The target is 6-phosphofructokinase 2 from Bartonella.

Target sequence: MEKVLTVTFNPTVDAASEAEVVRPTHKIRTFDESFHPGGGGINVARVVHRLGGDVKALYASGGIMGNVLNHLLEDRGIQCIKIAISGNTRVNNVIHERASGMEYRFIAEGPIMKETEWKAVIDATKNSNGTGLL

Starting nanobody, numbered sequentially along the chain: EVQLVESGGGLVQAGGSLRLSCAASGSIGSINAMGWYRQAPGKQRVVVASINDGGIEMYSNSVKGRFTISRDNAKNTVYLQMNSLKPEDTAVYYCWLEDSLRRQYWGQGTQVTVSS

Folding the sequences together gives this model.
Amino acid sequence: MEKVLTVTFNPTVDAASEAEVVRPTHKIRTFDESFHPGGGGINVARVVHRLGGDVKALYASGGIMGNVLNHLLEDRGIQCIKIAISGNTRVNNVIHERASGMEYRFIAEGPIMKETEWKAVIDATKNSNGTGLL
Amino acid sequence: EVQLVESGGGLVQAGGSLRLSCAASGSIGSINAMGWYRQAPGKQRVVVASINDGGIEMYSNSVKGRFTISRDNAKNTVYLQMNSLKPEDTAVYYCWLEDSLRRQYWGQGTQVTVSS
């Protein structure tokens, strides 16, 4: 594979778990919880990397959950270009309901990015084109 | 339980074409990505092509321009159109799927043999 740069403006920490039954207004016990780095470009980078490809993931992250996202990608050995933002990186939840085989996806909006922050993402993309981007 | 069933492998002369398909069945939630790997004798299993839930296609350099991946979401089926086949494409081709919980599933593989 060629060198790949992926760009994700609004990444996520994806929390995946299972429940037997999802009942409105009730406590729902979940199990087999796991956490994954997410977002469109990050998902591409993760697949390319897991399969032995040469990839860098460029993304904007901030706050405590941004630190969690950074750790999740670093633990997987994925090369990253991190752009700090003031807002807290979002968390998305996916729950598989065992009784029905159906799933529930809870997708957060994510932080509002300042103009300076999204411009920094764009500038970092331009600066990376000569080093390992294709 | 999720099952992946490949079809379409076989023997073909160099320059020929084959179309692989892989149908996913069972208790499947949403599918994040589907794809094809191949493993030549004595070599590592490597990615050939993948397609995610947003329709983004990725190809290894060795097949780019010759192979086309596609999916039919209604049938939970992924296809690999293989054109201009070369002897170097000879391998067992495996279907692969990642679900929304990030669990991985593999098909049993289908042999593709490209003769000179």

Nothing here was measured in a lab: every structure and every effect on binding is a computed prediction.

What happens when the binder takes the substitution Ser100→His, in CDR3?

Prediction: The variant is predicted to bind worse. A small hydroxyl gives way to a bulkier ring, but neither design settles into a reliable pose, so no contact accounts for the drop. The starting design remains the incumbent.

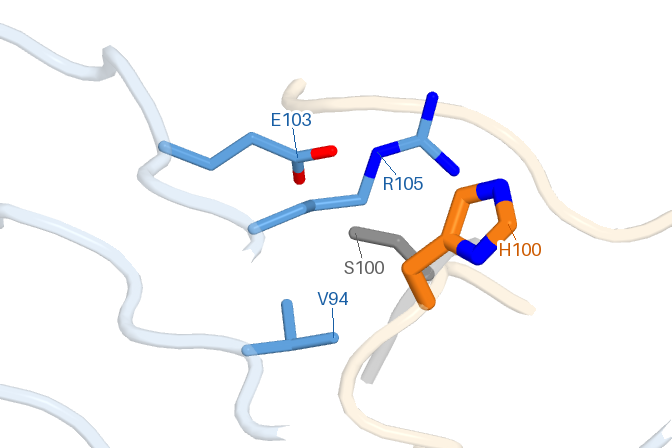
Binder Ser100→His with target Val94, Glu103 and Arg105; in close-ups the old side chain is gray, the new one orange and the target's residues blue. Only one of the repeated predictions is pictured each time, with dashes for its possible hydrogen bonds; a bond that most other predictions lack is treated as absent in the text.

How does Glu98→Ser, in the same binder loop, compare?

Prediction: Predicted affinity is lower, and Glu98 stays. The substitution removes a negative charge, though with both poses uncertain, that charge cannot be assigned a partner.

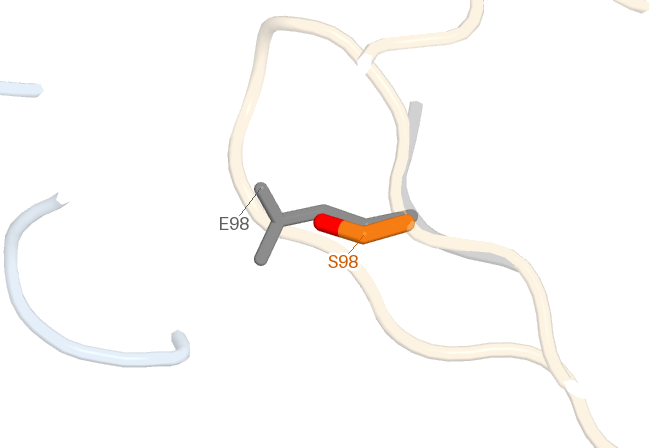
Binder Glu98→Ser, with the old binder laid onto the new pose and no target residue close enough to draw.

What does Tyr59→Phe do in the binder's CDR2?

Prediction: Predicted affinity is about the same. Removing the ring's hydroxyl leaves the pose unresolved, and the incumbent keeps Tyr59.

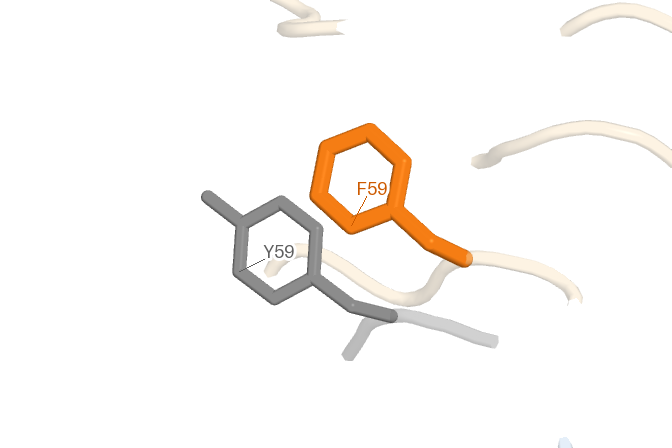
Binder Tyr59→Phe, with no target residue close enough to draw.

What follows from Leu101→Ser in CDR3?

Prediction: This design is predicted to bind worse and is set aside. The binder loses hydrophobic surface, but there is no dependable pose to show what that surface might touch.

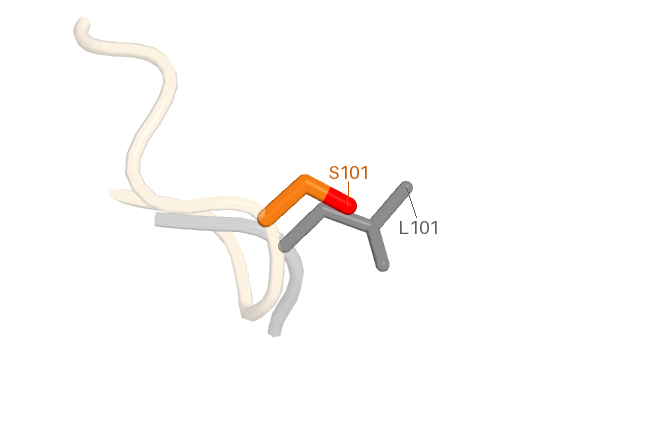
Binder Leu101→Ser, with the old binder laid onto the new pose and no target residue near enough to show.

How does the binder respond to Ser100→Arg?

Prediction: Predicted affinity is lower, so serine stays. Both replacements tried here are larger than serine, which may mean that room is limited, although the pose is too uncertain to confirm it.

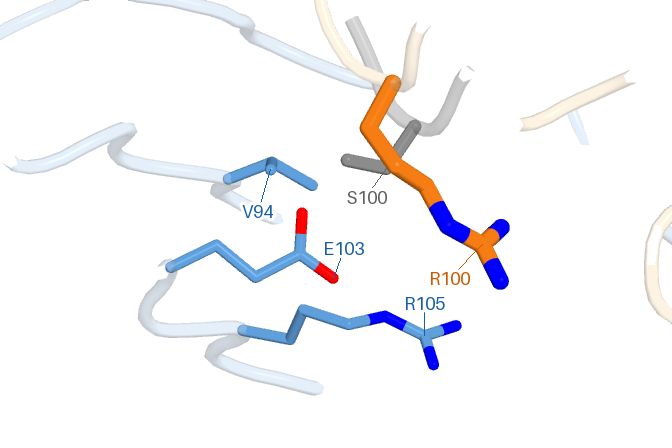
Binder Ser100→Arg with target Val94, Glu103 and Arg105.

What is the effect of Ser30→Asp in the binder's CDR1?

Prediction: The variant is predicted to bind worse and is dropped. It adds a negative charge without settling the binder's placement, leaving the cause unknown.

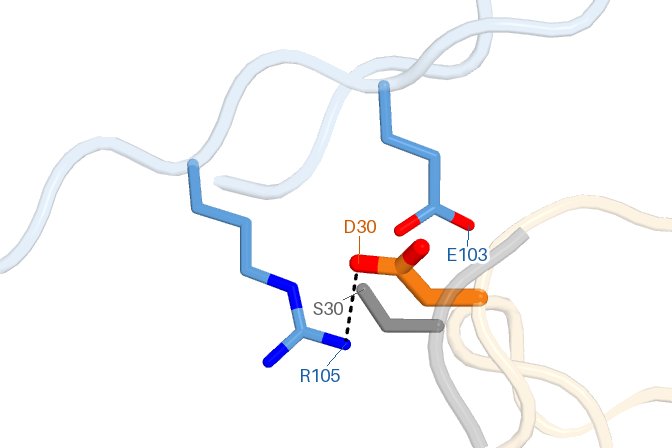
Binder Ser30→Asp with target Glu103 and Arg105.

And Gly54→Asp, in CDR2?

Prediction: Predicted affinity is lower, and Gly54 is retained. Aspartate adds charge and restricts a flexible backbone, but without a trustworthy pose neither change can be blamed.

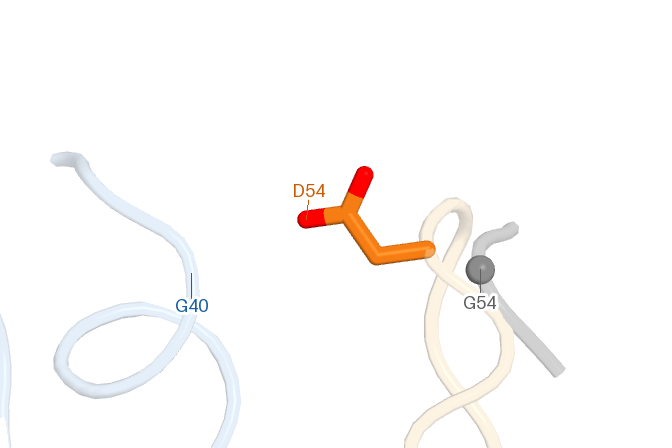
Binder Gly54→Asp with target Gly40.

Where does Gln104→Met, in CDR3, leave the binder?

Prediction: It is predicted to bind better and becomes the incumbent. A credible pose now emerges, with Met104 resting against Arg50 on a target helix. Arginine has a hydrocarbon stem beneath its charged tip, and flexible, nonpolar methionine plausibly suits that surface better than glutamine's amide does.

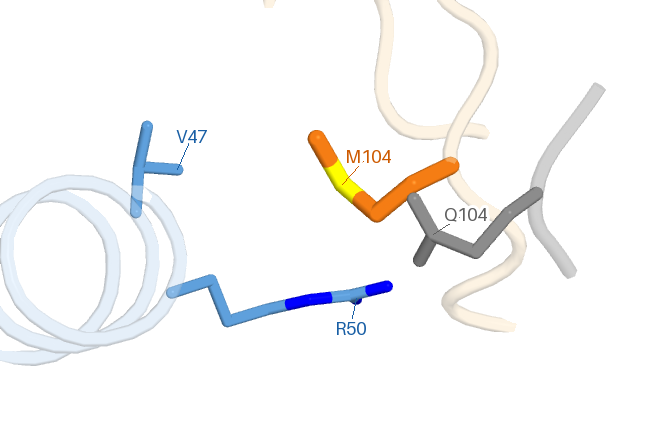
Binder Gln104→Met with target Val47 and Arg50.

With Met104 in place, what does Asn32→Ile do in CDR1?

Prediction: Predicted affinity is higher, and Ile32 is carried forward. Asn32 grazed target Asn43 and Arg105, while isoleucine grazes only Arg105. Elsewhere, binder Arg102 gains a hydrogen bond to the backbone of target Pro37. Binder Ser30, Leu101 and Arg102 lose their packing against target Glu103, Glu18 and Asp14, respectively. The benefit may therefore come from a shift in how the loops sit, since isoleucine itself contributes little contact.

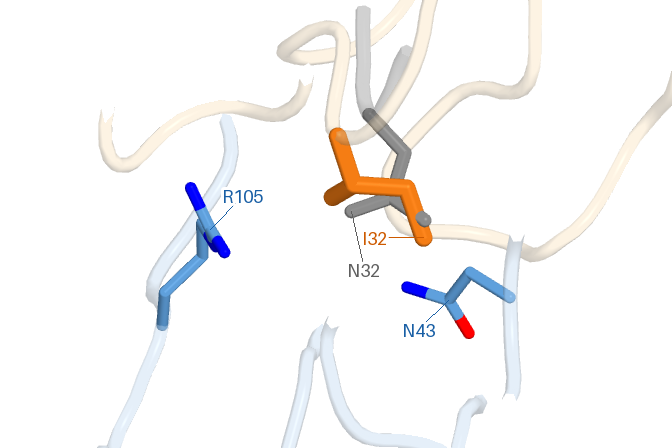
Binder Asn32→Ile with target Asn43 and Arg105.

What comes of Asn52→Lys in the binder's CDR2?

Prediction: The variant is predicted to bind far worse, and the incumbent stands. Both side chains only brush target Gly40, and the binder's Val47 even gains packing against target Leu51, so the contacts do not explain the loss. A long, positive side chain may be unwelcome on a target face that already carries Arg46 and Arg105.

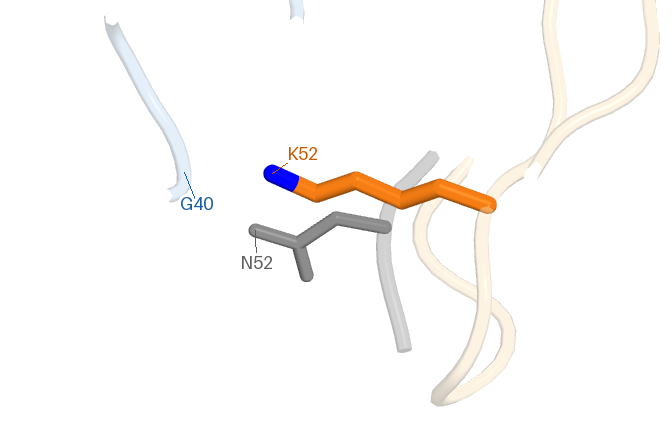
Binder Asn52→Lys with target Gly40.

How does Met58→Arg, also in CDR2, fare?

Prediction: This design is predicted to bind better and takes over as the incumbent. Methionine lay against target Val44 and Leu134. Arginine keeps both contacts, reaches target Gly40 and forms a hydrogen bond to the backbone of Leu134. Its long stem probably does methionine's packing job while its tip adds a polar attachment.

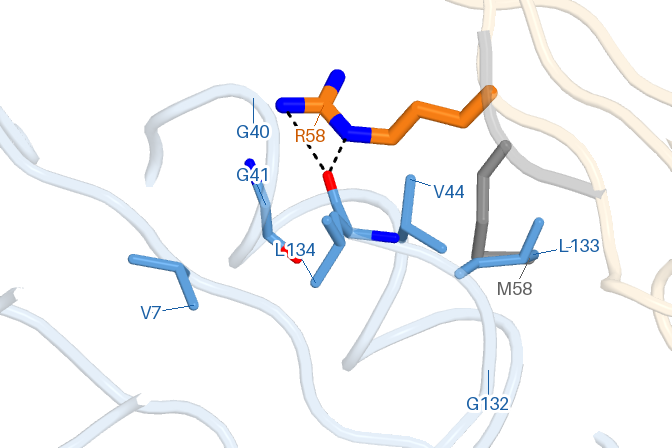
Binder Met58→Arg with target Val7, Gly40, Gly41, Val44, Gly132, Leu133 and Leu134.

What does the binder make of Gly29→Ser in CDR1?

Prediction: Predicted affinity is essentially unchanged, so Gly29 stays. Glycine skimmed target Glu103, and serine skims both Glu103 and His96. Such glancing contacts seem too light to matter.

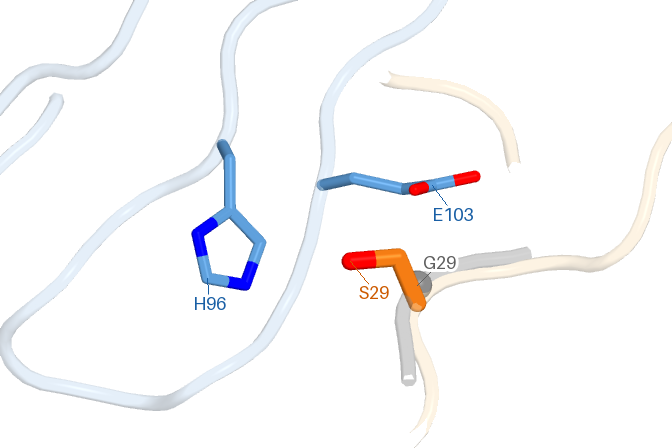
Binder Gly29→Ser with target His96 and Glu103.

What happens with Asp53→Ile in CDR2?

Prediction: Predicted affinity is much lower, and the substitution is rejected. Binder Asp53 formed a salt bridge with Arg105 on a target strand, whereas isoleucine makes only faint contact with it. A nonpolar side chain cannot pair with that positive charge, which is the likely reason for so large a loss.

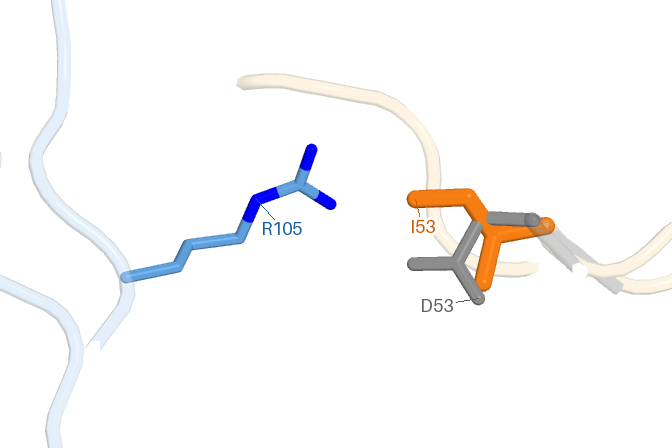
Binder Asp53→Ile with target Arg105.

How does Ala33→Val, in the binder's CDR1, turn out?

Prediction: The design is predicted to bind better, and Val33 joins the incumbent. Neither residue touches the target consistently, but binder Met104 gains packing against target Val47. The larger, branched side chain may act indirectly, bracing the binder so that CDR3 meets the helix more closely.

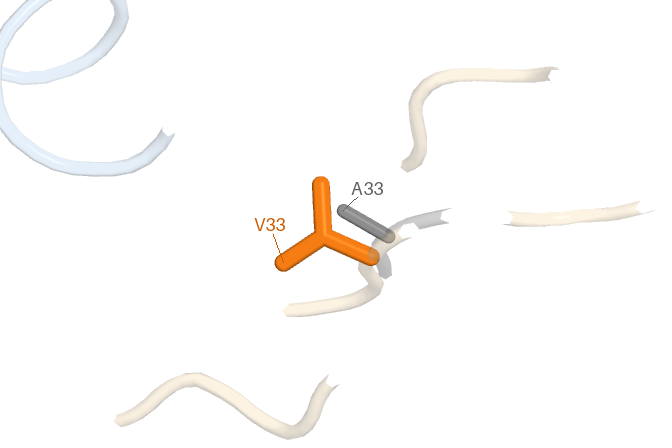
Binder Ala33→Val, with no target residue close enough to draw.

What is the result of Met104→Asp in CDR3?

Prediction: The variant is predicted to bind far worse, so Met104 remains. In the incumbent, methionine lies against target Arg46 and Val47; with aspartate, the pose is no longer reliable. Nearby arginines might seem to invite an acid, yet methionine outperforms both glutamine and aspartate, suggesting that this spot calls for nonpolar packing.

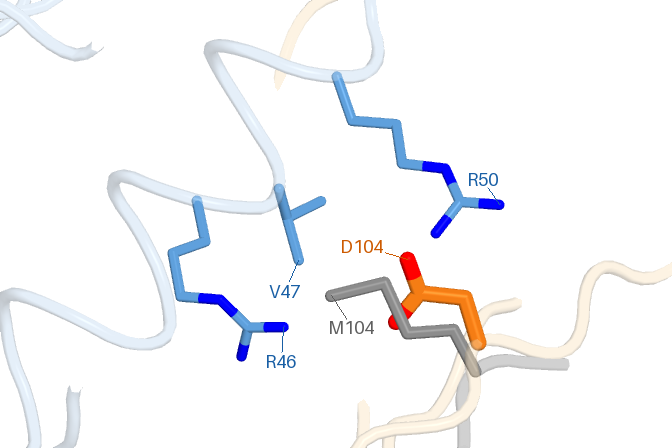
Binder Met104→Asp with target Arg46, Val47 and Arg50, the variant laid onto the earlier design's pose.

What does Gly29→Ser do now that the binder carries Val33?

Prediction: Predicted affinity again holds about level, and the incumbent is unchanged. Glycine has no lasting target contact here, while serine brushes target His96 and Glu103. Binder Arg58 also picks up packing against target Gly40 and a hydrogen bond to the backbone of target Val7. Added contacts evidently need not raise predicted affinity.

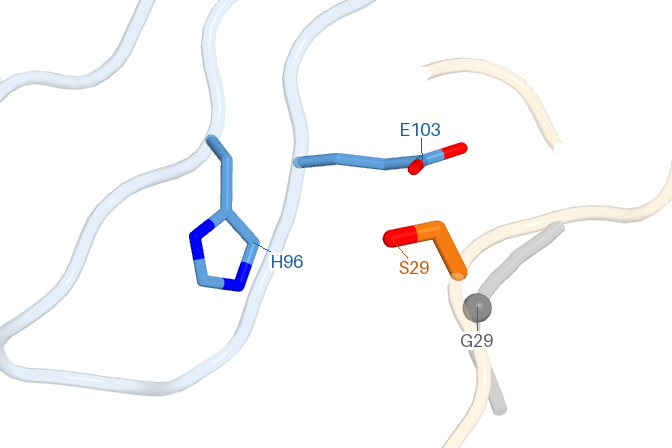
Binder Gly29→Ser with target His96 and Glu103.

What about Asn52→Asp in CDR2?

Prediction: This variant is predicted to bind better and becomes the incumbent. Asparagine had no consistent target contact, and aspartate just reaches target Gly40. Binder Arg58 gains packing against Gly40 but loses its hydrogen bond to the backbone of target Leu134, and the binder's Val47 loses its packing against Leu134. These trades offer no clear explanation. Since lysine here was predicted to bind far worse, a reasonable inference is that negative charge suits this position, although aspartate forms no salt bridge with the target.

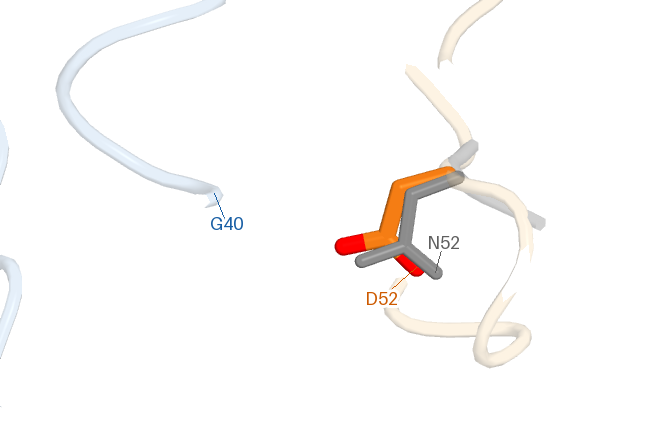
Binder Asn52→Asp with target Gly40.

The best design overall carries Asn32→Ile/Ala33→Val/Asn52→Asp/Met58→Arg/Gln104→Met. It is predicted to bind far better than the starting nanobody, and its interface is modelled with confidence.

Final sequence: EVQLVESGGGLVQAGGSLRLSCAASGSIGSIIVMGWYRQAPGKQRVVVASIDDGGIERYSNSVKGRFTISRDNAKNTVYLQMNSLKPEDTAVYYCWLEDSLRRMYWGQGTQVTVSS

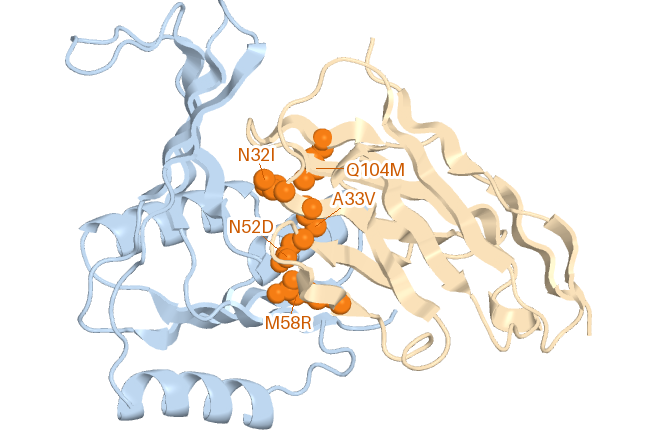
The whole final complex, with the target pale blue, the binder pale orange and the side chains that differ from the start as orange spheres.

The predictions favor a binder that covers the target's helical patch with nonpolar and aromatic side chains. Binder Met104 and Trp96 lie against target Val47, and binder Trp106 spans target Val47, Arg50 and Leu51. From the framework, Tyr37 and Arg45 also meet target Leu51, and the binder's own Val47 meets target Val48. Of these binder positions only 104 was varied, and it prefers methionine to the polar residues tried.

Beside that patch, the predictions favor acids facing the target's arginines: binder Asp53 pairs with Arg105, and binder Glu98 with Arg46. Binder Arg102 forms a salt bridge with target Asp14 and hydrogen bonds to Asn43 and the Pro37 backbone, despite sitting near the like charge of Arg46. Small hydroxyl side chains suit binder positions 30 and 100, where both serines hydrogen bond to target Glu103, while binder Leu101 rests on target His96. Position 58 does well with a long arginine reaching target Gly40 and Leu134. Ile32, Val33 and Asp52 are favored in the binder too, probably through indirect effects.

The substitutions to avoid most, by these predictions, are lysine at binder position 52, isoleucine in place of Asp53 and aspartate at 104. Larger residues at 100, serine at 98 or 101, and aspartate at 30 or 54 are also disfavored, though those steps were judged without a reliable pose.